# Side-chain replacements in a minibinder for a NIPSNAP protein

The target is a NIPSNAP domain-containing protein from Pseudomonadota: MNHYLIELYTPNAVWQALPIQERQQYLADVGAAMGGLSNLGVELLTLTEIDTAVDQSSHHRFMGIWRFPNQQARDALLTGIQASGWYDYFDHVNAAGTEGDFQQHLDALAKF

The starting minibinder has 65 residues: SPIDYEELIEEFMRLAREEPEKLKKFIEELLELQKEHRAKGGRPPTSLIITAVLAIVIYIILQSQ

This is the structural model for those sequences.
């Protein structure tokens, strides 16, 4: 059963106060480490800049979308992101969900 | 970064499958080193942080199988 994570994030003042070389090194290490996790079924679907002109758009500037084979893999990545210090540098929100049924989704909305 | 994260990931995957108690002990040691850096008022090196993150993620994923 597919599990998903949507990340929305914006570099904060702590990030922007770092020297550019430190920012580049941190991102290089994160990127190299993340590239190896695909062998475990942790799938990065996209990393992109948010089009803020879209109606009802988030105020965040960046978006990541991930897919996982199970909840444990998603929870492991979330643990890793927290341990990496990412949240010290980026204002961040998560939305996590599990692959569902279309009719069950509509029923859940009707009952909310 | 001089660290070959691809080689680290392969070794952590092997340890998680074949010697998980060694990997768990190594994770505990990495976390203790980070605490020591912070206790001295410093920030742990990025490589120490990322290595610990990889070990934790790989341990959790492969122990859940």
């Amino acid at each position: 059963m597919n599990h998903y994570l949507i990340e929305l994030y914006t570099p904060n003042a702590v990030w922007q106060a770092l020297p550019i070389q430190e920012r580049q090194q941190y991102l290089a290490d994160v990127g190299a480490a993340m590239g190896g996790l695909s062998n475990l079924g942790v799938e990065l679907l996209t990393l992109t800049e948010i089009d803020t002109a879209v109606d009802q758009s988030s105020h965040h500037r960046f978006m990541g979308i991930w897919r996982f084979p199970n909840q444990q893999a998603r929870d492991a990545l979330l643990t890793g992101i927290q341990a990496s210090g990412w949240y010290d540098y980026f204002d961040h929100v998560n939305a996590a969900g599990t692959e569902g049924d279309f009719q069950q989704h509509l029923d859940a909305l009707a009952k909310f | 970064s001089p660290i070959d994260y691809e080689e680290l990931i392969e070794e952590f995957m092997r340890l998680a499958r074949e010697e998980p108690e060694k990997l768990k002990k190594f994770i505990e040691e990495l976390l203790e080193l980070q605490k020591e850096h912070r206790a001295k008022g410093g920030r742990p090196p990025t490589s120490l942080i990322i290595t610990a993150v990889l070990a934790i993620v790989i341990y959790i994923i492969l122990q859940s199988q």

The site is mostly helical. The binder's third helix lies along a largely nonpolar surface that includes target Val30, Ala33, Leu37, Ala76 and Gly80, while its first helix and a loop touch the edges. All structures and outcomes here are computed predictions, so experiments might show something different.

Each mutant is made from the baseline, the best binder so far, and compared with it.

## 1. Ile60Leu

Q: Binder Ile60, in helix 3, rests on target Ala76. Evaluate Ile60Leu: is the prediction a better binder, a worse one, or an equivalent?

A: A far better predicted binder. Leucine keeps that contact and adds target Thr79. Moving the branch away from the backbone probably suits both the helix and this surface. Leu60 joins the baseline.

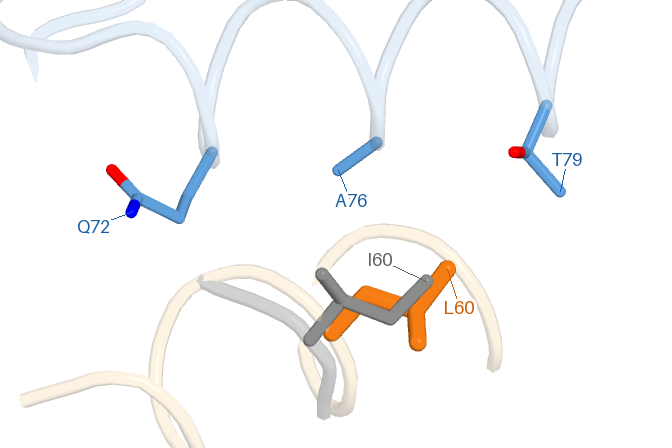
Ile60Leu, with the old side chain gray, the new one orange, and target Gln72, Ala76 and Thr79 blue. In every panel, a dashed line is a polar contact in that particular model; the text counts only contacts that most of the models share.

## 2. Arg43Tyr

Q: Binder loop residue Arg43 makes marginal contact with target Tyr89. Does Arg43Tyr improve predicted recognition of the target?

A: Yes, predicted recognition improves, and Tyr43 is carried forward. It lies against target Val14, Asp88 and Tyr89. The ring may help position helix 2, where binder Leu31, Gln34 and Arg38 now engage the target.

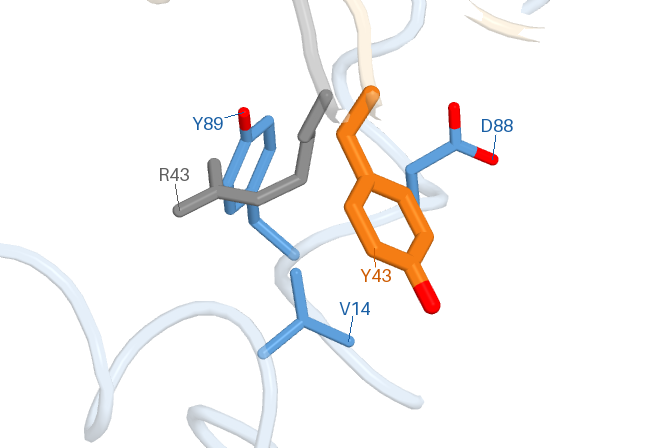
Arg43Tyr near target Val14, Asp88 and Tyr89, with the old binder laid onto the new pose.

## 3. Ile49Asn

Q: Binder Ile49, in helix 3, sits among target Tyr26, Trp86 and Tyr89. Is Ile49Asn predicted to bind more tightly than the baseline?

A: No, it is predicted to bind far less tightly. Asparagine hydrogen-bonds to the backbone of target Ser84 but leaves the aromatic cluster. Here, that bond apparently cannot repay the lost nonpolar packing.

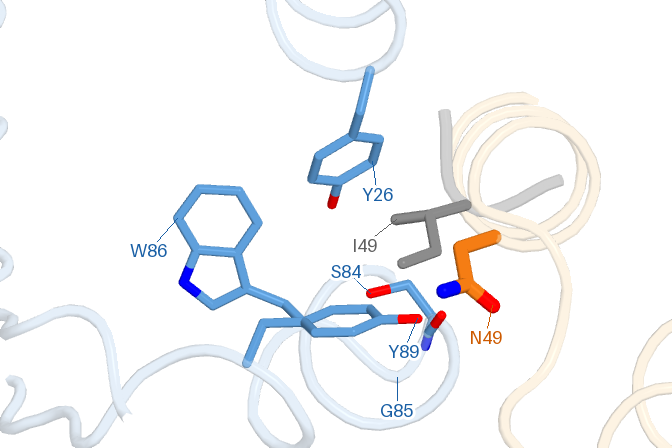
Ile49Asn with target Tyr26, Ser84, Gly85, Trp86 and Tyr89.

## 4. Val53Phe

Q: Binder Val53, a turn further along, touches target Trp86. If you tried Val53Phe, what outcome would you anticipate?

A: A decline in predicted binding. The ring reaches target Met34, Leu37, Leu77, Gly80 and Ile81 as well as Trp86, but binder Thr46 loses its hydrogen bond to target Glu22. Fitting the extra bulk may strain the surrounding interface.

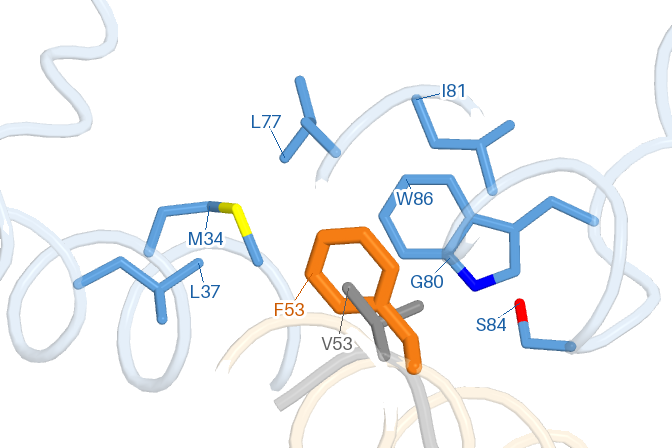
Val53Phe among target Met34, Leu37, Leu77, Gly80, Ile81, Ser84 and Trp86.

## 5. Tyr43Phe

Q: The binder's loop Tyr43 contacts target Val14, Asp88 and Tyr89. Evaluate Tyr43Phe: better, worse, or equivalent?

A: A far worse predicted binder. Phenylalanine retains only target Tyr89, and the backbone hydrogen bond from binder Pro44 to that residue disappears. A polar tip, here the hydroxyl, seems to help seat this loop.

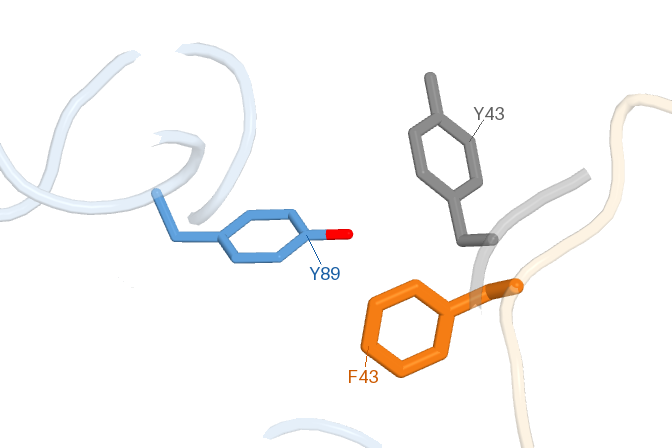
Tyr43Phe beside target Tyr89, with the old binder laid onto the new pose.

## 6. Ile9Ala

Q: Binder Ile9, in helix 1, covers target Gly36. Does Ile9Ala improve modelled recognition?

A: No, modelled recognition worsens greatly. Alanine still touches Gly36, while binder Thr46 parts from target Glu22. Glycine has no side chain, so the binder probably needs a larger one to fill the space above it.

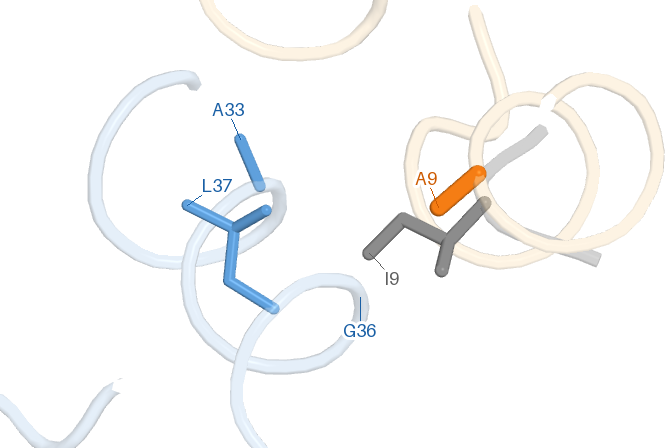
Ile9Ala facing target Ala33, Gly36 and Leu37.

## 7. Ile49Met

Q: Binder Ile49 meets the rings of target Tyr26, Trp86 and Tyr89. Is Ile49Met expected to bind more tightly than the baseline?

A: No, expected binding is weaker. Methionine keeps those partners and adds target Ser84, but binder Val53 loses target Trp86. A flexible chain may brace this cluster less well than compact isoleucine.

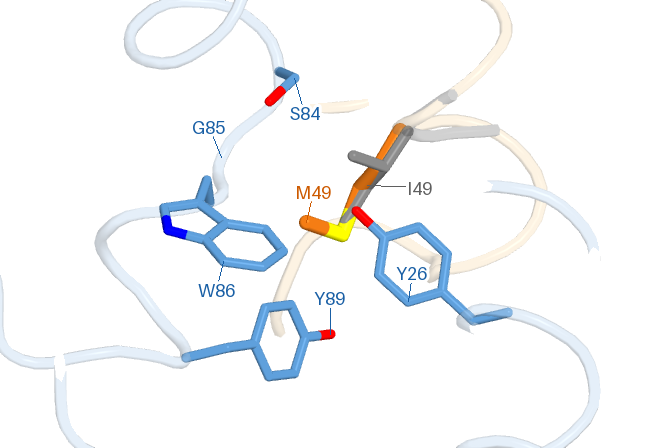
Ile49Met with target Tyr26, Ser84, Gly85, Trp86 and Tyr89.

## 8. Arg38Asn and Pro44Met

Q: Binder Arg38, in helix 2, forms a salt bridge with target Asp88. Binder loop residue Pro44 touches target Gly85 and Asp88, and its backbone hydrogen-bonds to Tyr89. What would you anticipate from Arg38Asn with Pro44Met?

A: A large decline in predicted binding. Neither new residue holds a lasting contact, and the binder shifts on the target. Lost charge, a looser loop or both could be responsible.

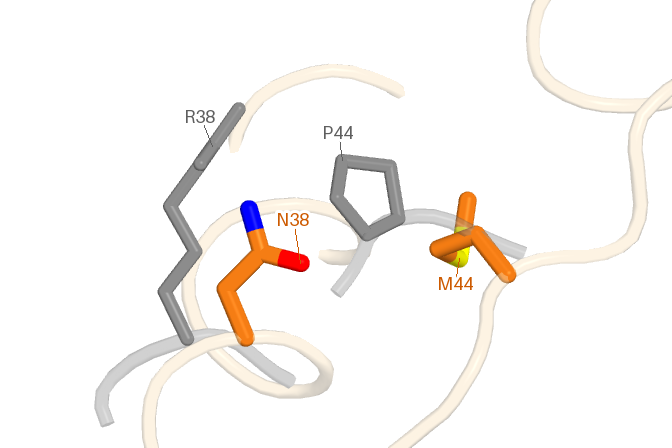
Arg38Asn and Pro44Met, with the old binder laid onto the new pose and no target residue close enough to draw.

## 9. Arg38Asn

Q: Now only binder Arg38, the partner of target Asp88, changes. Evaluate Arg38Asn: better, worse, or equivalent?

A: A far worse predicted binder. Short, neutral asparagine loses the salt bridge, and binder Leu31, Gln34 and Tyr43 also shed contacts. This replacement is damaging by itself, which suggests that the charge pair anchors this edge.

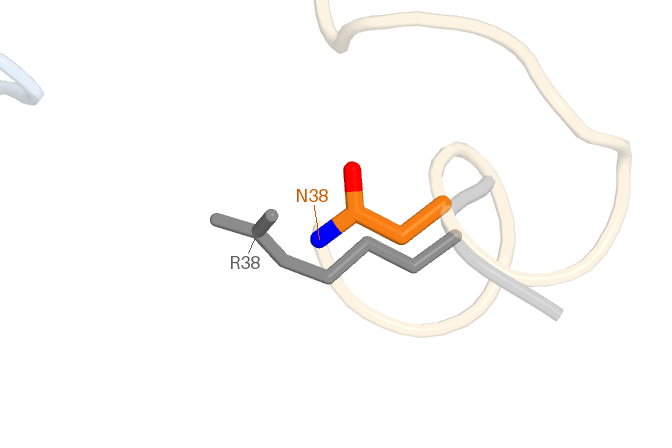
Arg38Asn, with the old binder laid onto the new pose and no target residue near enough to show.

## 10. Ile61Leu

Q: Binder Ile61, late in helix 3, nestles against target Leu40, Ala73 and Ala76. Does Ile61Leu improve computed recognition?

A: No, computed recognition worsens. Leucine keeps the alanines, but both it and binder Leu62 lose target Leu40. Isoleucine's shape probably fits this corner more closely.

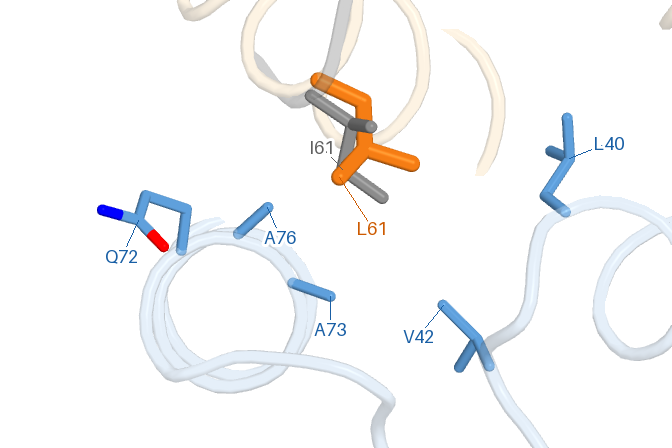
Ile61Leu near target Leu40, Val42, Gln72, Ala73 and Ala76.

## 11. Ile49Asn and Val53Phe

Q: Binder Ile49 touches target Tyr26, Trp86 and Tyr89, and binder Val53 shares Trp86. Is the mutant with Ile49Asn and Val53Phe predicted to bind more tightly than the baseline?

A: Yes, predicted binding is tighter, although each replacement alone does harm. Both enter the baseline. Binder Phe53 settles among target Ala33, Leu37, Leu77, Gly80, Ile81 and Ser84, and binder Asn49 also touches Ser84. The positions are a helical turn apart, so giving up isoleucine's packing may let the helix seat the ring comfortably.

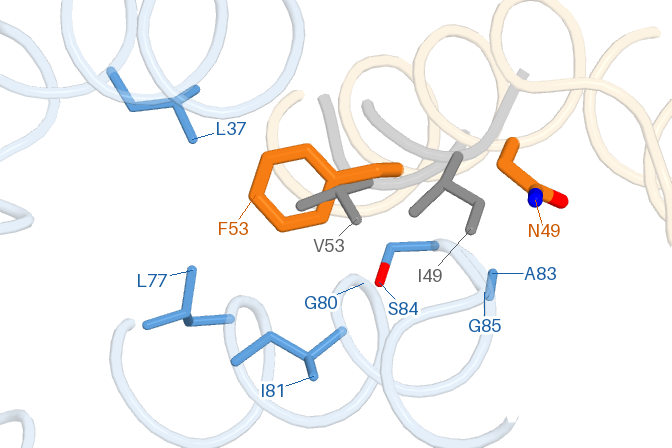
Ile49Asn and Val53Phe with target Leu37, Leu77, Gly80, Ile81, Ala83, Ser84 and Gly85.

## 12. Ala52Ser and Leu60Phe

Q: In helix 3, binder Ala52 grazes target Ala83, and binder Leu60 lies on target Ala76 and Thr79. If you tried Ala52Ser with Leu60Phe, what would you anticipate?

A: Essentially no change in predicted binding, so the baseline stays. Both positions keep their partners, and the larger ring finds no new ones. Small opposing effects cannot be excluded.

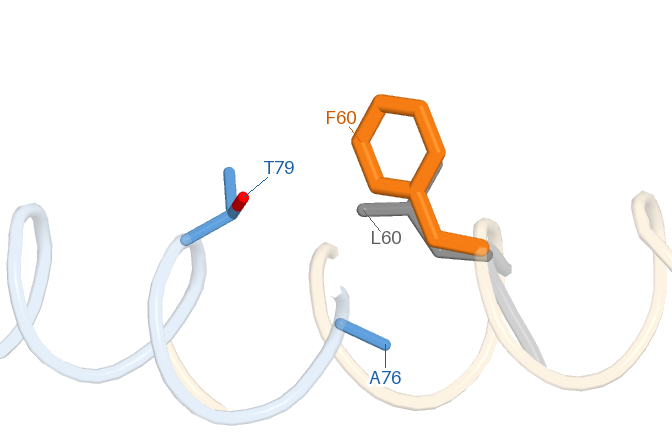
Leu60Phe against target Ala76 and Thr79.

## 13. Tyr43Arg

Q: In this baseline, binder Tyr43 touches target Val14 and Asp88. Evaluate Tyr43Arg: better, worse, or equivalent?

A: About equivalent in predicted binding, and Tyr43 remains. Arginine, also long with a polar tip, contacts target Asp88 and Tyr89. Tyrosine's earlier advantage apparently depends on the residues at binder positions 49 and 53.

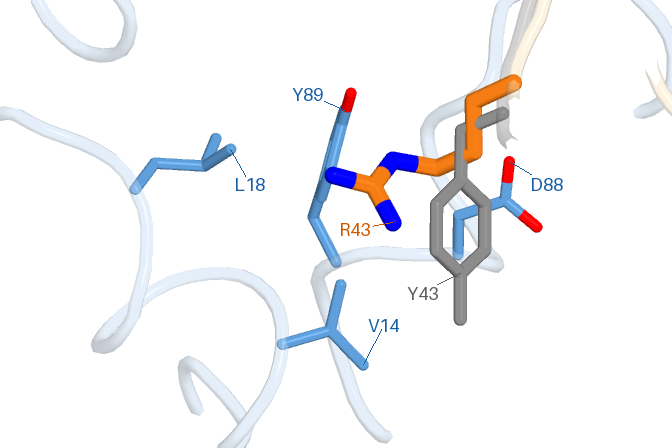
Tyr43Arg near target Val14, Leu18, Asp88 and Tyr89.

## 14. Ala52Phe

Q: Binder Ala52 only brushes target Ala83. Does Ala52Phe improve predicted recognition?

A: No, predicted recognition worsens sharply. The ring presses on Ala83, while binder Phe53 loses target Ala33 and binder Ile56 loses target Gly80. Bulk here may nudge helix 3 out of its preferred fit.

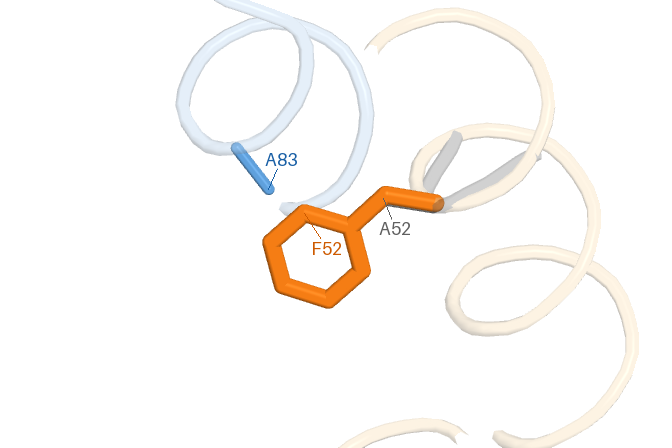
Ala52Phe beside target Ala83.

## 15. Tyr5Lys and Asn49Gln

Q: Binder Tyr5, in helix 1, lies on target Asp29 and Ala32 and hydrogen-bonds to the aspartate. Binder Asn49 touches target Ser84. Is the mutant with Tyr5Lys and Asn49Gln expected to bind more tightly?

A: No, expected binding is far weaker. Binder Lys5 forms a salt bridge with target Asp29, and binder Gln49 hydrogen-bonds to target Tyr89, though some packing is lost elsewhere. The contacts do not explain so large a drop, and neither replacement can be singled out.

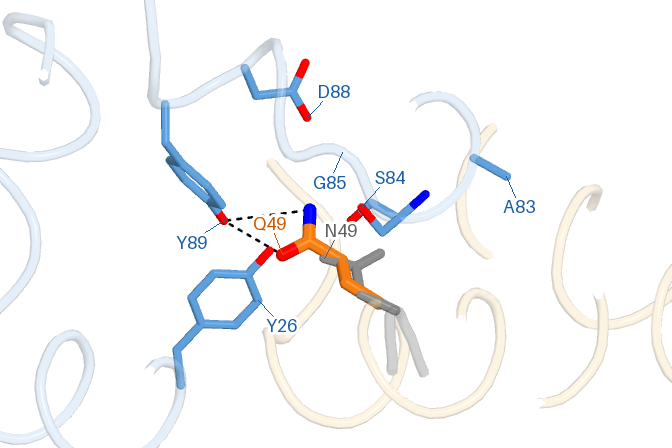
Asn49Gln with target Tyr26, Ala83, Ser84, Gly85, Asp88 and Tyr89.

## 16. Leu60Val

Q: Binder Leu60 spans target Ala76 and Thr79. If you tried Leu60Val, what would you anticipate?

A: A decline in predicted binding. Valine keeps Ala76 and gains a backbone hydrogen bond to target Gln72, but loses Thr79. Like isoleucine, it branches next to the backbone, which seems to suit this position poorly.

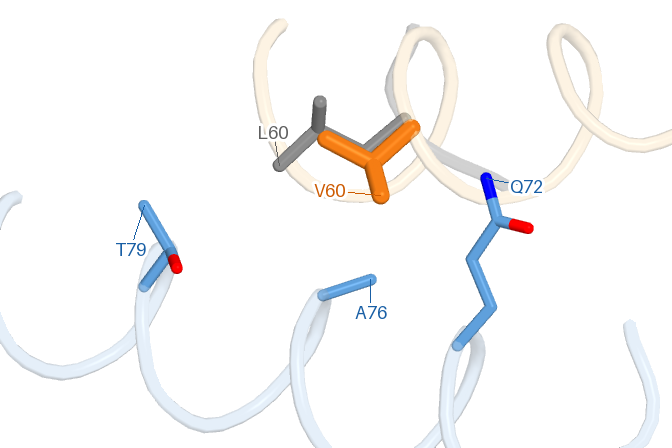
Leu60Val near target Gln72, Ala76 and Thr79.

## What this target wants from a binder

The best design carries Arg43Tyr, Ile49Asn, Val53Phe and Ile60Leu: SPIDYEELIEEFMRLAREEPEKLKKFIEELLELQKEHRAKGGYPPTSLNITAFLAIVIYLILQSQ

It is predicted to bind far better than the start, with a confidently modelled interface.

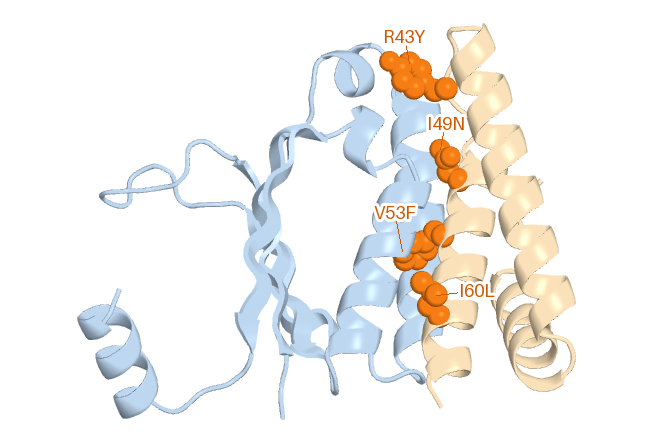
The final complex, with the target pale blue, the binder pale orange, and side chains that differ from the start as orange spheres.

The predictions favor a largely nonpolar face on binder helix 3. They prefer Phe53 against target Leu37, Leu77 and Ile81 when binder Asn49 accompanies it; with binder Val53, isoleucine is the best residue tried at 49. Binder position 60 should reach target Thr79, as leucine does, and position 61 favors isoleucine against target Leu40.

At the edges, they favor binder Ile9 over target Gly36, binder Arg38 paired with target Asp88, and a large, polar-tipped residue at binder position 43, where tyrosine and arginine serve about equally in the final design.

The predictions argue against shrinking binder position 9, removing the arginine at 38, placing phenylalanine at 43 or 52, and branching next to the backbone at 60. They also favor choosing positions 49 and 53 together, since single replacements miss the best pairing seen.